Q: What surface of the target does the binder cover?

A: It covers a hydrophobic helical face of a DinB family protein from Alteribacter, along with a histidine-rich patch and loops bearing positive charges. The binder lays two helices on that face and runs a long, acidic loop across the rest. All structures and binding outcomes here are computed, not measured.

Q: These are the sequences.

Target: MEHHFSRIYEQRDHFLTKTRPLHDRVWTRPQPEKWSIGETYYHLYLMVKRLRQLNNIYLPLLSPIAKRKKKEGFPKQSEDIYTLYKKKNGKSMRSPFVLLPPKNAKDRMTFHHLVGCTSRETRKLEAQVLSLNEAAAGHIRYPDPLAHYPNIFQSIDLLGIHERHHFQLCERYYQLN

Starting binder: MSDEELEKYLVKLMQKLAPPVAGAGDGDDDDDDDENFDFDEYFEYLEKQAKKLRRIVRRRLRQ

Computed backbone of the complex, before any changes:
């Protein structure tokens, strides 16, 4: 579990370093229909925050049942469902509207504050997940058919995969390769 | 009803109530007409449904 979070922090640090020359223009889109750096990061913020909030509901609900499965094995990694979905369907997976960056994102937060909020929510999520008994936690499944009902370990791995996907897209659109 | 059947039921029901956790986009600002989504109302609704389901779970685990 700590390994999945370490990868997330490392990938974010790399992205922030690589995009630093553009931080005076974080809300300027690379193309009219593509998200800016700020909008991209706001989307990642919402992903982490909503997962943390959702855990307040799912963990108490599913933990008692999962505890009865402690002796069974469970997967800790996820496939890259975003790339697989695009390959299969010929277009990118659309974000749920609850995860879309708001059109007034620049008026809600400075980019510096947004980065800080994202880190704080991720630390809360990490504390939430690491507080669980690991043998039971691997059997708590989330109701996400697109991710094939991932457990908590797979969900954090997917979070890292999803953020890397967006960082690579953003780097491509701003020609930072 | 077994624990496995109860788990499958709860997971399917919560699937209909919650958005996918792994809902990623391609970074496109496409056609979203509903920018005024009230997250507080949404999570209150989910919490109410989860309270009902927790009562069912408690009853089953006592049997």
């Amino acid at each position: 579990m700590e390994h999945h979070f370490s990868r997330i922090y490392e990938q974010r640090d790399h992205f922030l370093t690589k995009t630093r020359p553009l931080h005076d223009r974080v809300w300027t889109r690379p193309q009219p229909e593509k998200w800016s750096i700020g909008e991209t990061y706001y989307h990642l913020y919402l992903m982490v925050k909503r997962l943390r909030q959702l855990n307040n509901i799912y963990l108490p609900l599913l933990s008692p049942i999962a505890k009865r499965k402690k002796k069974e094995g469970f997967p800790k990694q996820s496939e890259d469902i975003y790339t697989l979905y695009k390959k299969k369907n010929g277009k990118s997976m659309r974000s749920p509207f609850v995860l879309l960056p708001p059109k007034n994102a620049k008026d809600r937060m400075t980019f510096h504050h947004l980065v800080g909020c994202t880190s704080r929510e991720t630390r809360k999520l990490e504390a939430q997940v690491l507080s669980l008994n690991e043998a039971a936690a691997g059997h708590i499944r989330y109701p996400d058919p697109l991710a094939h009902y991932p457990n908590i370990f797979q969900s954090i791995d997917l979070l890292g995969i999803h953020e890397r996907h967006h960082f690579q897209l953003c780097e491509r659109y701003y020609q930072l390769n | 009803m077994s624990d496995e059947e109860l788990e499958k039921y709860l997971v399917k029901l919560m699937q209909k109530l919650a958005p996918p956790v792994a809902g990623a986009g391609d970074g496109d600002d496409d056609d979203d007409d509903d920018e005024n989504f009230d997250f507080d109302e949404y999570f209150e609704y989910l919490e109410k449904q989860a309270k009902k389901l927790r009562r069912i779970v408690r009853r089953r685990l006592r049997q």

With that binder as the baseline, how does Ala22Pro + Phe43Ala fare?

A: It is far inferior by the score, and the variant cannot be placed reliably. In the baseline, Ala22 in the loop makes backbone hydrogen bonds to target Tyr82 and Asp144, while Phe43 in the second helix covers target Arg50, Gln53, Leu54 and Ile57. Proline lacks a backbone NH and alanine lacks the ring, so either could be costly.

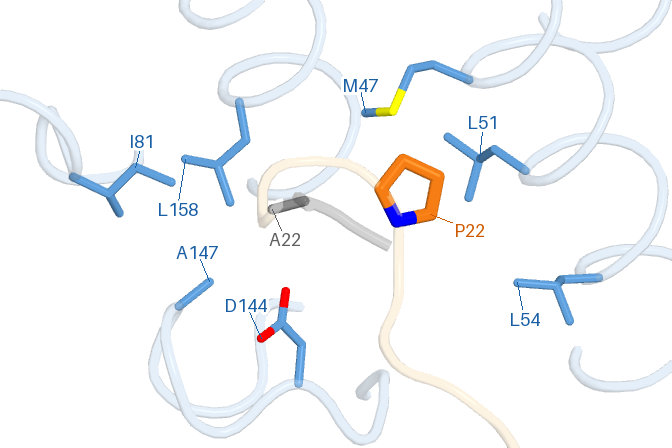
Ala22Pro near target Leu51, Asp144 and Ala147, with the old side chain gray, the new one orange and target residues blue. Throughout, dashed lines are the polar contacts of just the one model drawn; the text follows the consensus of the predictions, so the two can differ.

Q: What about Pro19Gln + Val57Ile?

A: By the score it is inferior. Pro19 normally rests against target Val98, and Val57 against target Ile65. Glutamine may loosen the loop, or isoleucine crowd the second helix's contact, but no dependable structure shows which.

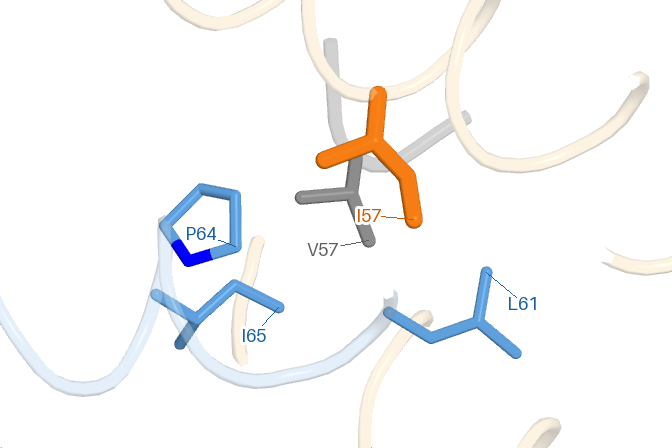
Val57Ile beside target Leu61, Pro64 and Ile65.

Q: And Ala24Leu + Glu35Lys?

A: The two designs are level, so the baseline stays. Leu24 keeps alanine's contacts with target Tyr82 and His162 and adds His165 and His166, while Lys35 reaches target Phe97. Extra contact brings no evident benefit here.

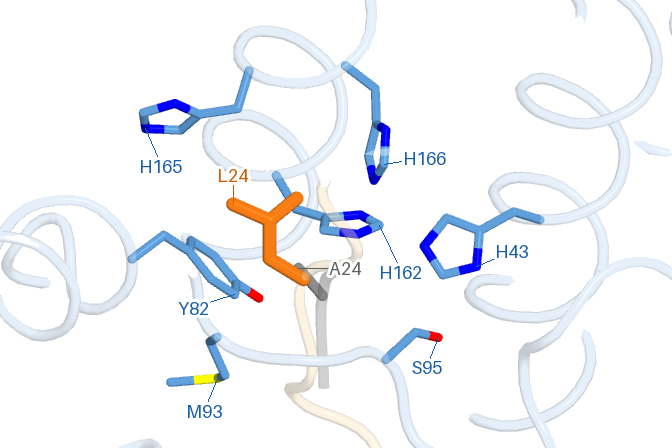
Ala24Leu among target Tyr82, His162, His165 and His166.

Q: What does Glu7Arg + Glu35Gln do?

A: This variant is inferior by the score, and its placement is uncertain. Glu7, in the first helix, touches target Ile65 and forms a salt bridge with target Lys69, which arginine would plausibly repel. Glu35 has no regular partner to lose.

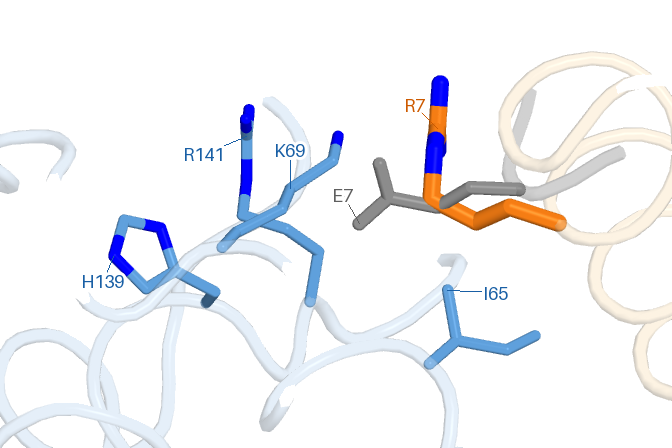
Glu7Arg near target Ile65, Lys69 and Arg141.

Q: How about Asp3Leu + Ala50Ser?

A: The score is essentially unchanged. Leu3 gives up a salt bridge to target Arg68 but still touches it and adds target Ile65, perhaps an even trade. Ser50, like alanine, only grazes target Ile57 and Leu61.

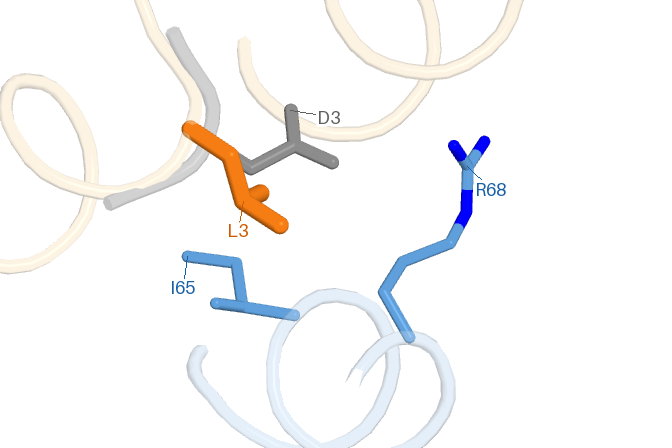
Asp3Leu beside target Ile65 and Arg68.

Q: Where does Val21Thr + Phe43Arg land?

A: It is inferior by the score, with no trustworthy binding geometry. Val21 in the loop only brushes target Met47, Leu51, Leu54 and Asp144, a mostly greasy setting that may disfavor a hydroxyl. Arg43 would also bring positive charge near target Arg50.

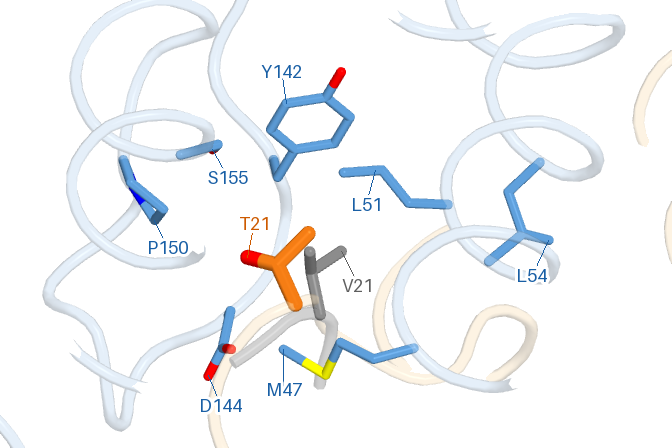
Val21Thr near target Met47, Leu51, Leu54 and Asp144.

Q: What happens with Ala24Phe + Phe43Leu?

A: It ties with the baseline. The binder shifts, and Phe24 meets target Met47, Tyr82 and Leu158. Leu43 retains only target Gln53, but binder Phe39 now reaches Gln53 and Leu54, possibly compensating for the missing ring.

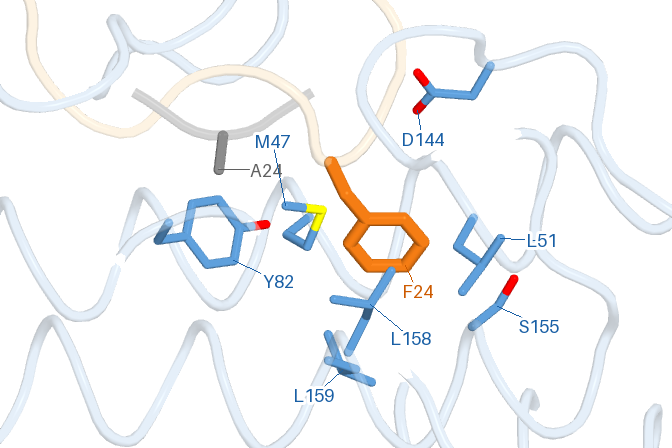
Ala24Phe near target Met47, Tyr82 and Leu158, with the old binder overlaid on the new pose.

Q: And Glu7Ile + Asp26Thr?

A: The result is comparable by the score, though the binder sits differently. Ile7 leaves target Ile65 and Lys69 for Arg141, Pro143 and Tyr149. Thr26 loses aspartate's contacts with target Ser92 and Leu169 and just skims Phe97. This says little about either edit in the original arrangement.

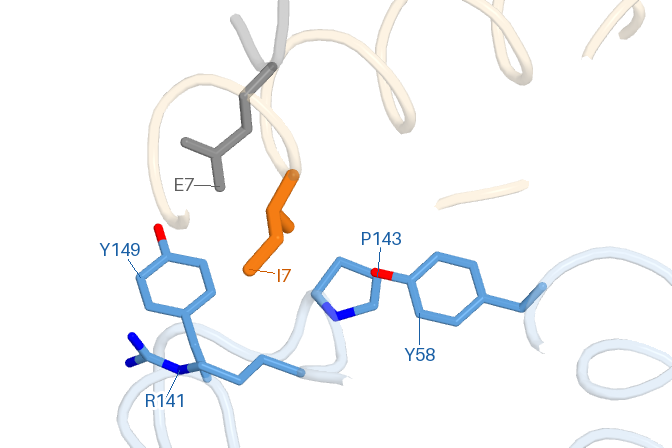
Glu7Ile near target Arg141, Pro143 and Tyr149, with the old binder overlaid on the new pose.

Q: What comes of Asp26Asn + Leu61Trp?

A: The score marks it as inferior, and the model settles on no firm arrangement. Asparagine removes a charge from the loop. Binder Leu61, ending the second helix, lies against target Pro64 and Arg68, where tryptophan may be too bulky.

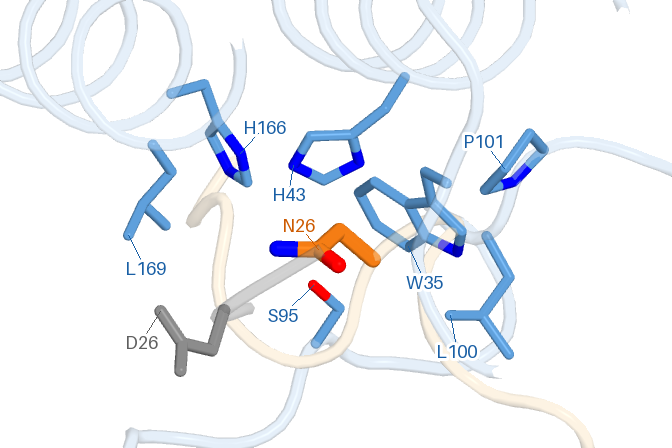
Asp26Asn near target Trp35, His166 and Leu169, with the variant overlaid on the earlier pose.

Q: How does Val11Ile + Asp32Glu compare?

A: It is about equal. Ile11 loses valine's contacts with target Pro143 and Tyr149, and Glu32 loses target Leu100. Small gains elsewhere, such as binder Leu10 meeting target Leu61, may offset this.

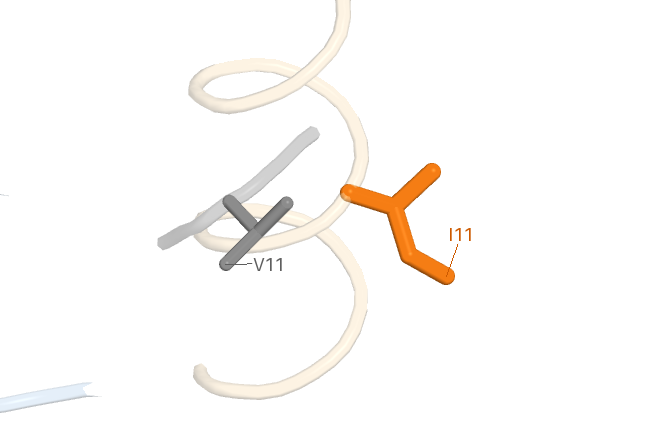
Val11Ile, with the old binder overlaid on the new pose and no target residue near enough to draw.

Q: What about Gly27Phe + Phe43Gln?

A: It proves inferior by the score and yields no reliable complex. Gly27 pairs its backbone with that of target Trp35, a geometry that a large side chain could disturb. Glutamine also puts a polar group where Phe43 covers target Leu54 and Ile57.

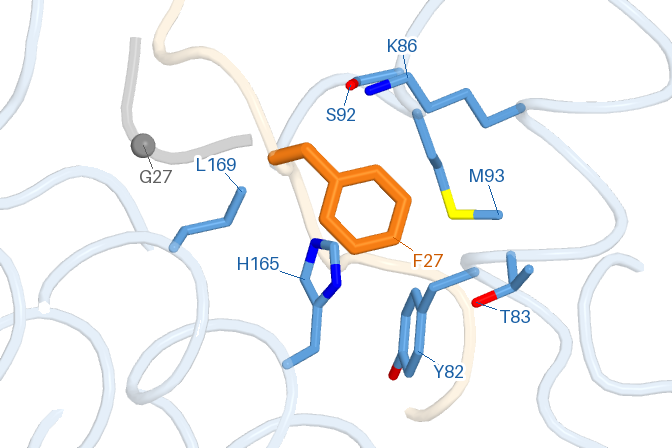
Gly27Phe near target Tyr82, Met93 and His165, with the variant overlaid on the earlier pose.

Q: And Leu6Val + Leu46Val?

A: This pair is inferior by the score, leaving the binder's position unclear. Leu6 in the first helix reaches target Ile65, and Leu46 in the second reaches target Ile57. Valine is shorter and less suited to helices, so both reach and folding could suffer.

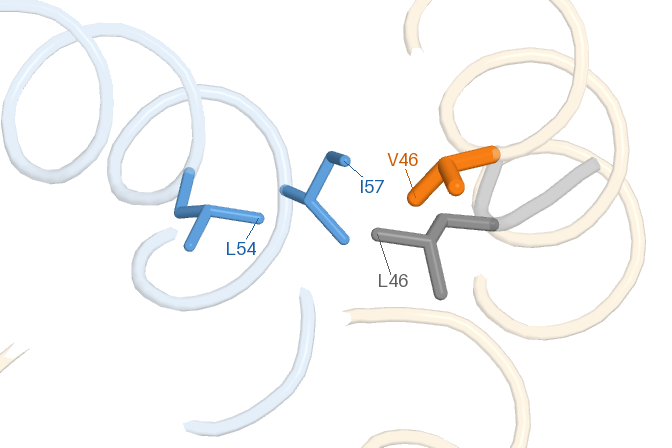
Leu46Val beside target Leu54 and Ile57.

Q: How does Val21Leu + Leu61Met fare?

A: It is far superior by the score and becomes the baseline. Where valine made only glancing contact, Leu21 nestles among target Met47, Arg50, Leu51, Leu54 and Leu99, and its backbone hydrogen-bonds to Asp144. Met61 keeps target Pro64 and Arg68 and adds Ile65. Binder Ala22 also gains target Leu146 and Ala147. Better filling of a hydrophobic pocket is a likely explanation, though the two edits cannot be separated.

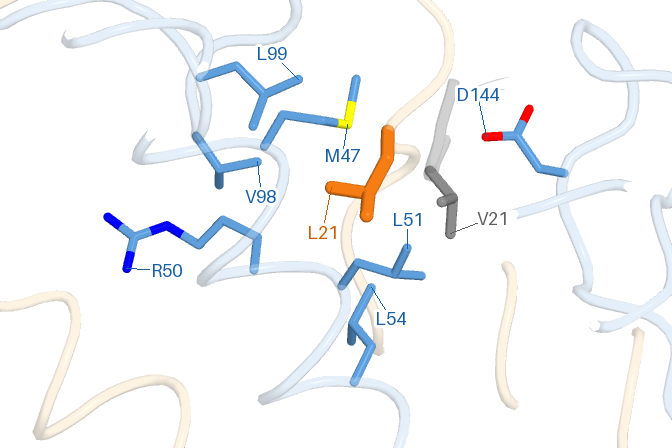
Val21Leu among target Met47, Arg50, Leu51, Leu54 and Leu99.

Q: From there, what does Pro19Leu + Asp26Leu do?

A: By the score, it is inferior. Leu19 keeps target Leu54 but loses Val98. In this baseline Asp26 forms a salt bridge with target Lys34 and hydrogen bonds with Trp35 and Tyr173, whereas Leu26 moves toward target Tyr82, His165 and His166. Binder Leu21 also loses its bond to target Asp144. The new contacts seem a poor substitute for that polar network.

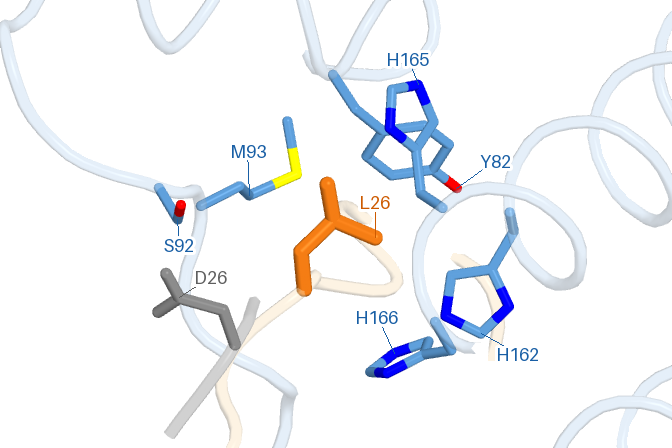
Asp26Leu near target Tyr82, His165 and His166, with the old binder overlaid on the new pose.

Q: What about Lys8Glu + Phe39Trp?

A: The variant is superior by the score, and both edits join the baseline. Residue 8 has no lasting target contact either way. Trp39, in the second helix, keeps target Val98 but loses Arg50 and Phe97, so the edited residues' contacts do not explain the gain. Binder Asp40 acquires a salt bridge to target Lys49, and a more negative binder may suit this surface.

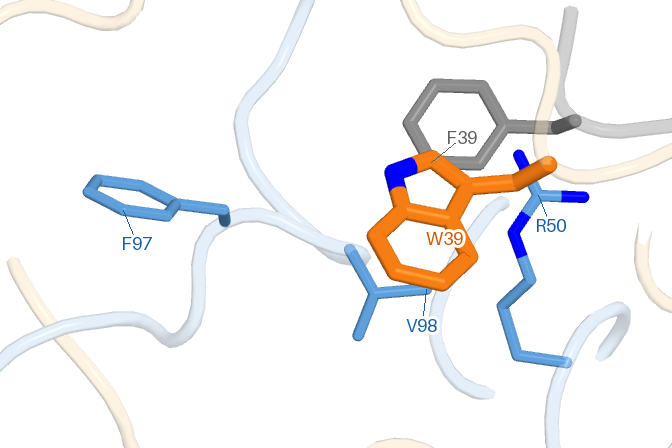
Phe39Trp near target Arg50, Phe97 and Val98.

Q: And Val11Leu + Arg54Met?

A: It is inferior by a wide margin. Leu11 still touches target Pro143, and Met54 still touches target Pro60 and Leu61. Binder Gln15 trades target Pro143 for Pro145 and Tyr149, and Ala22 loses target Leu146, but these changes hardly account for so large a drop.

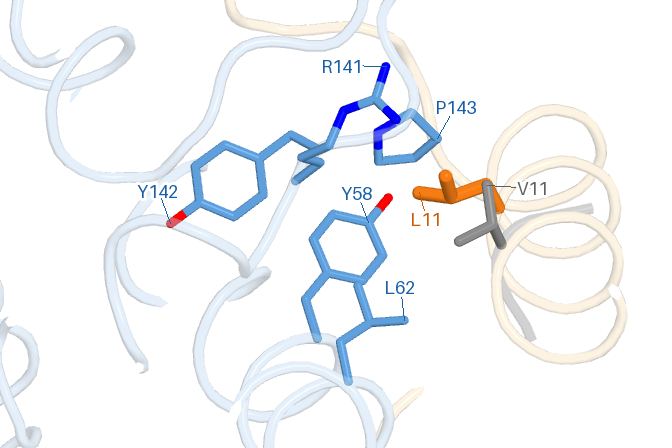
Val11Leu near target Tyr58, Leu62 and Pro143.

Q: How does Glu7Val + Arg54Met turn out?

A: The score puts it as far inferior. Val7 retains target Ile65 but loses Leu62 and the Lys69 salt bridge, and binder Asp3, Leu6 and Leu10 lose contacts too. Met54 keeps arginine's partners. Its presence in two large drops makes it suspect, without isolating it.

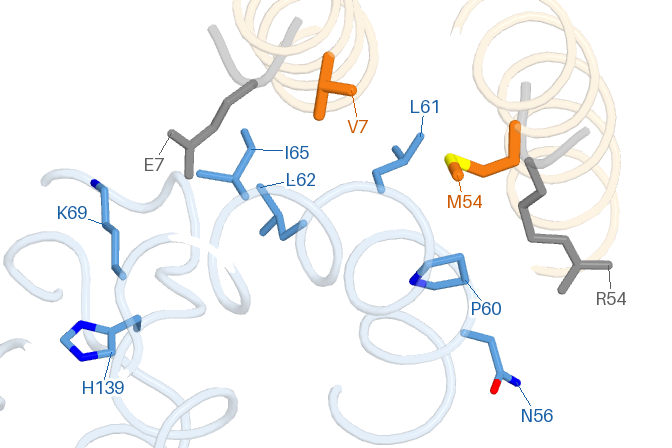
Arg54Met + Glu7Val near target Pro60, Leu61, Ile65 and Lys69.

Q: What happens with Val11Leu + Ala22Leu?

A: This one is greatly inferior by the score. Leu11 again stays on target Pro143. Leu22 leaves target Leu146 and Ala147 for Tyr142, Ser155 and Leu158, and binder Gly23 loses its hydrogen bond to target His162. The added bulk may displace the loop, though Val11Leu could also be responsible.

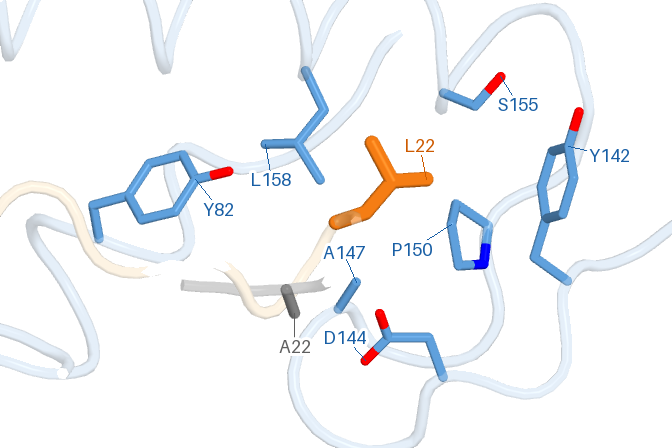
Ala22Leu among target Tyr142, Asp144, Ser155 and Leu158.

Q: And Asp26Ala + Glu35Ala?

A: It is inferior by the score. Ala26 gives up target Lys34, Trp35 and Tyr173 for Tyr82 and His165, while Ala35 scarcely reaches target Phe97. As with Leu26, losing the aspartate's polar links is a plausible cause.

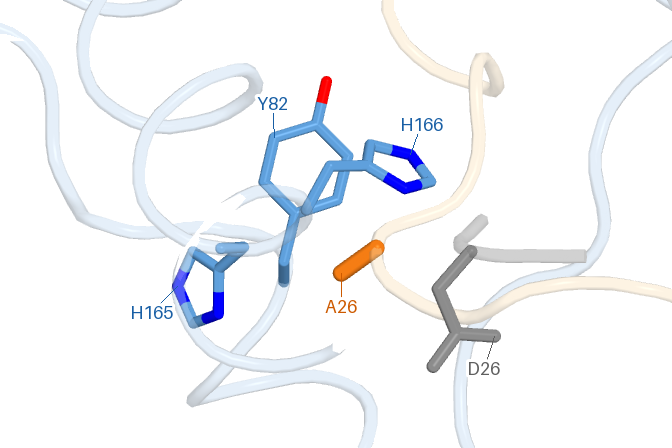
Asp26Ala near target Tyr82, His165 and His166, with the old binder overlaid on the new pose.

Q: Which design is best overall?

A: It is the one carrying Lys8Glu + Val21Leu + Phe39Trp + Leu61Met, far superior to the start by the score and with a confidently predicted interface.

Final binder: MSDEELEEYLVKLMQKLAPPLAGAGDGDDDDDDDENFDWDEYFEYLEKQAKKLRRIVRRRMRQ

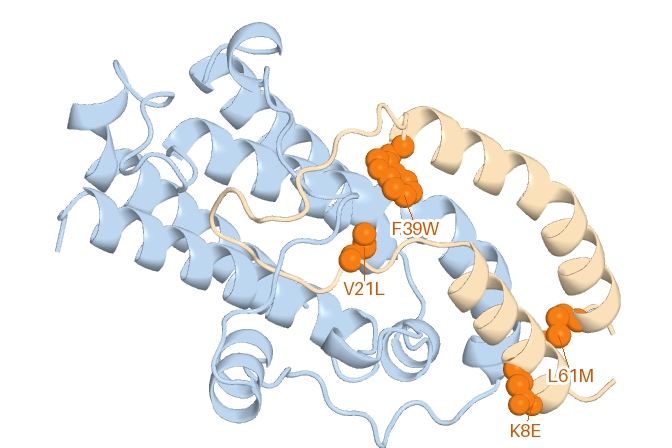
The final complex, with the target pale blue, the binder pale orange and side chains that differ from the start as orange spheres.

Q: What does this target want from a binder?

A: The predictions favor hydrophobic coverage of its helical face. Binder Leu21 sits against target Arg50 and Leu51, Phe43 covers target Leu54, and Leu46 meets target Ile57. Binder Leu6, Leu10 and Met61 line the stretch from target Leu61 to Ile65, and Pro19 and Trp39 flank target Val98.

In the loop, they favor a small residue at binder position 22, with the surrounding backbone bonding to target Asp144, His162 and His43. Acidic side chains suit the basic rim: binder Glu7 pairs with target Lys69, Asp26 with Lys34, and Asp40 with Lys49 and Arg50.

They weigh against alanine or polar residues at binder position 43, proline or leucine at 22, replacing Pro19, and removing the charge from Asp26 in the final arrangement. Leucine at 11 and methionine at 54 also appear only in inferior variants. Since every edit comes paired with another, these preferences remain inferences.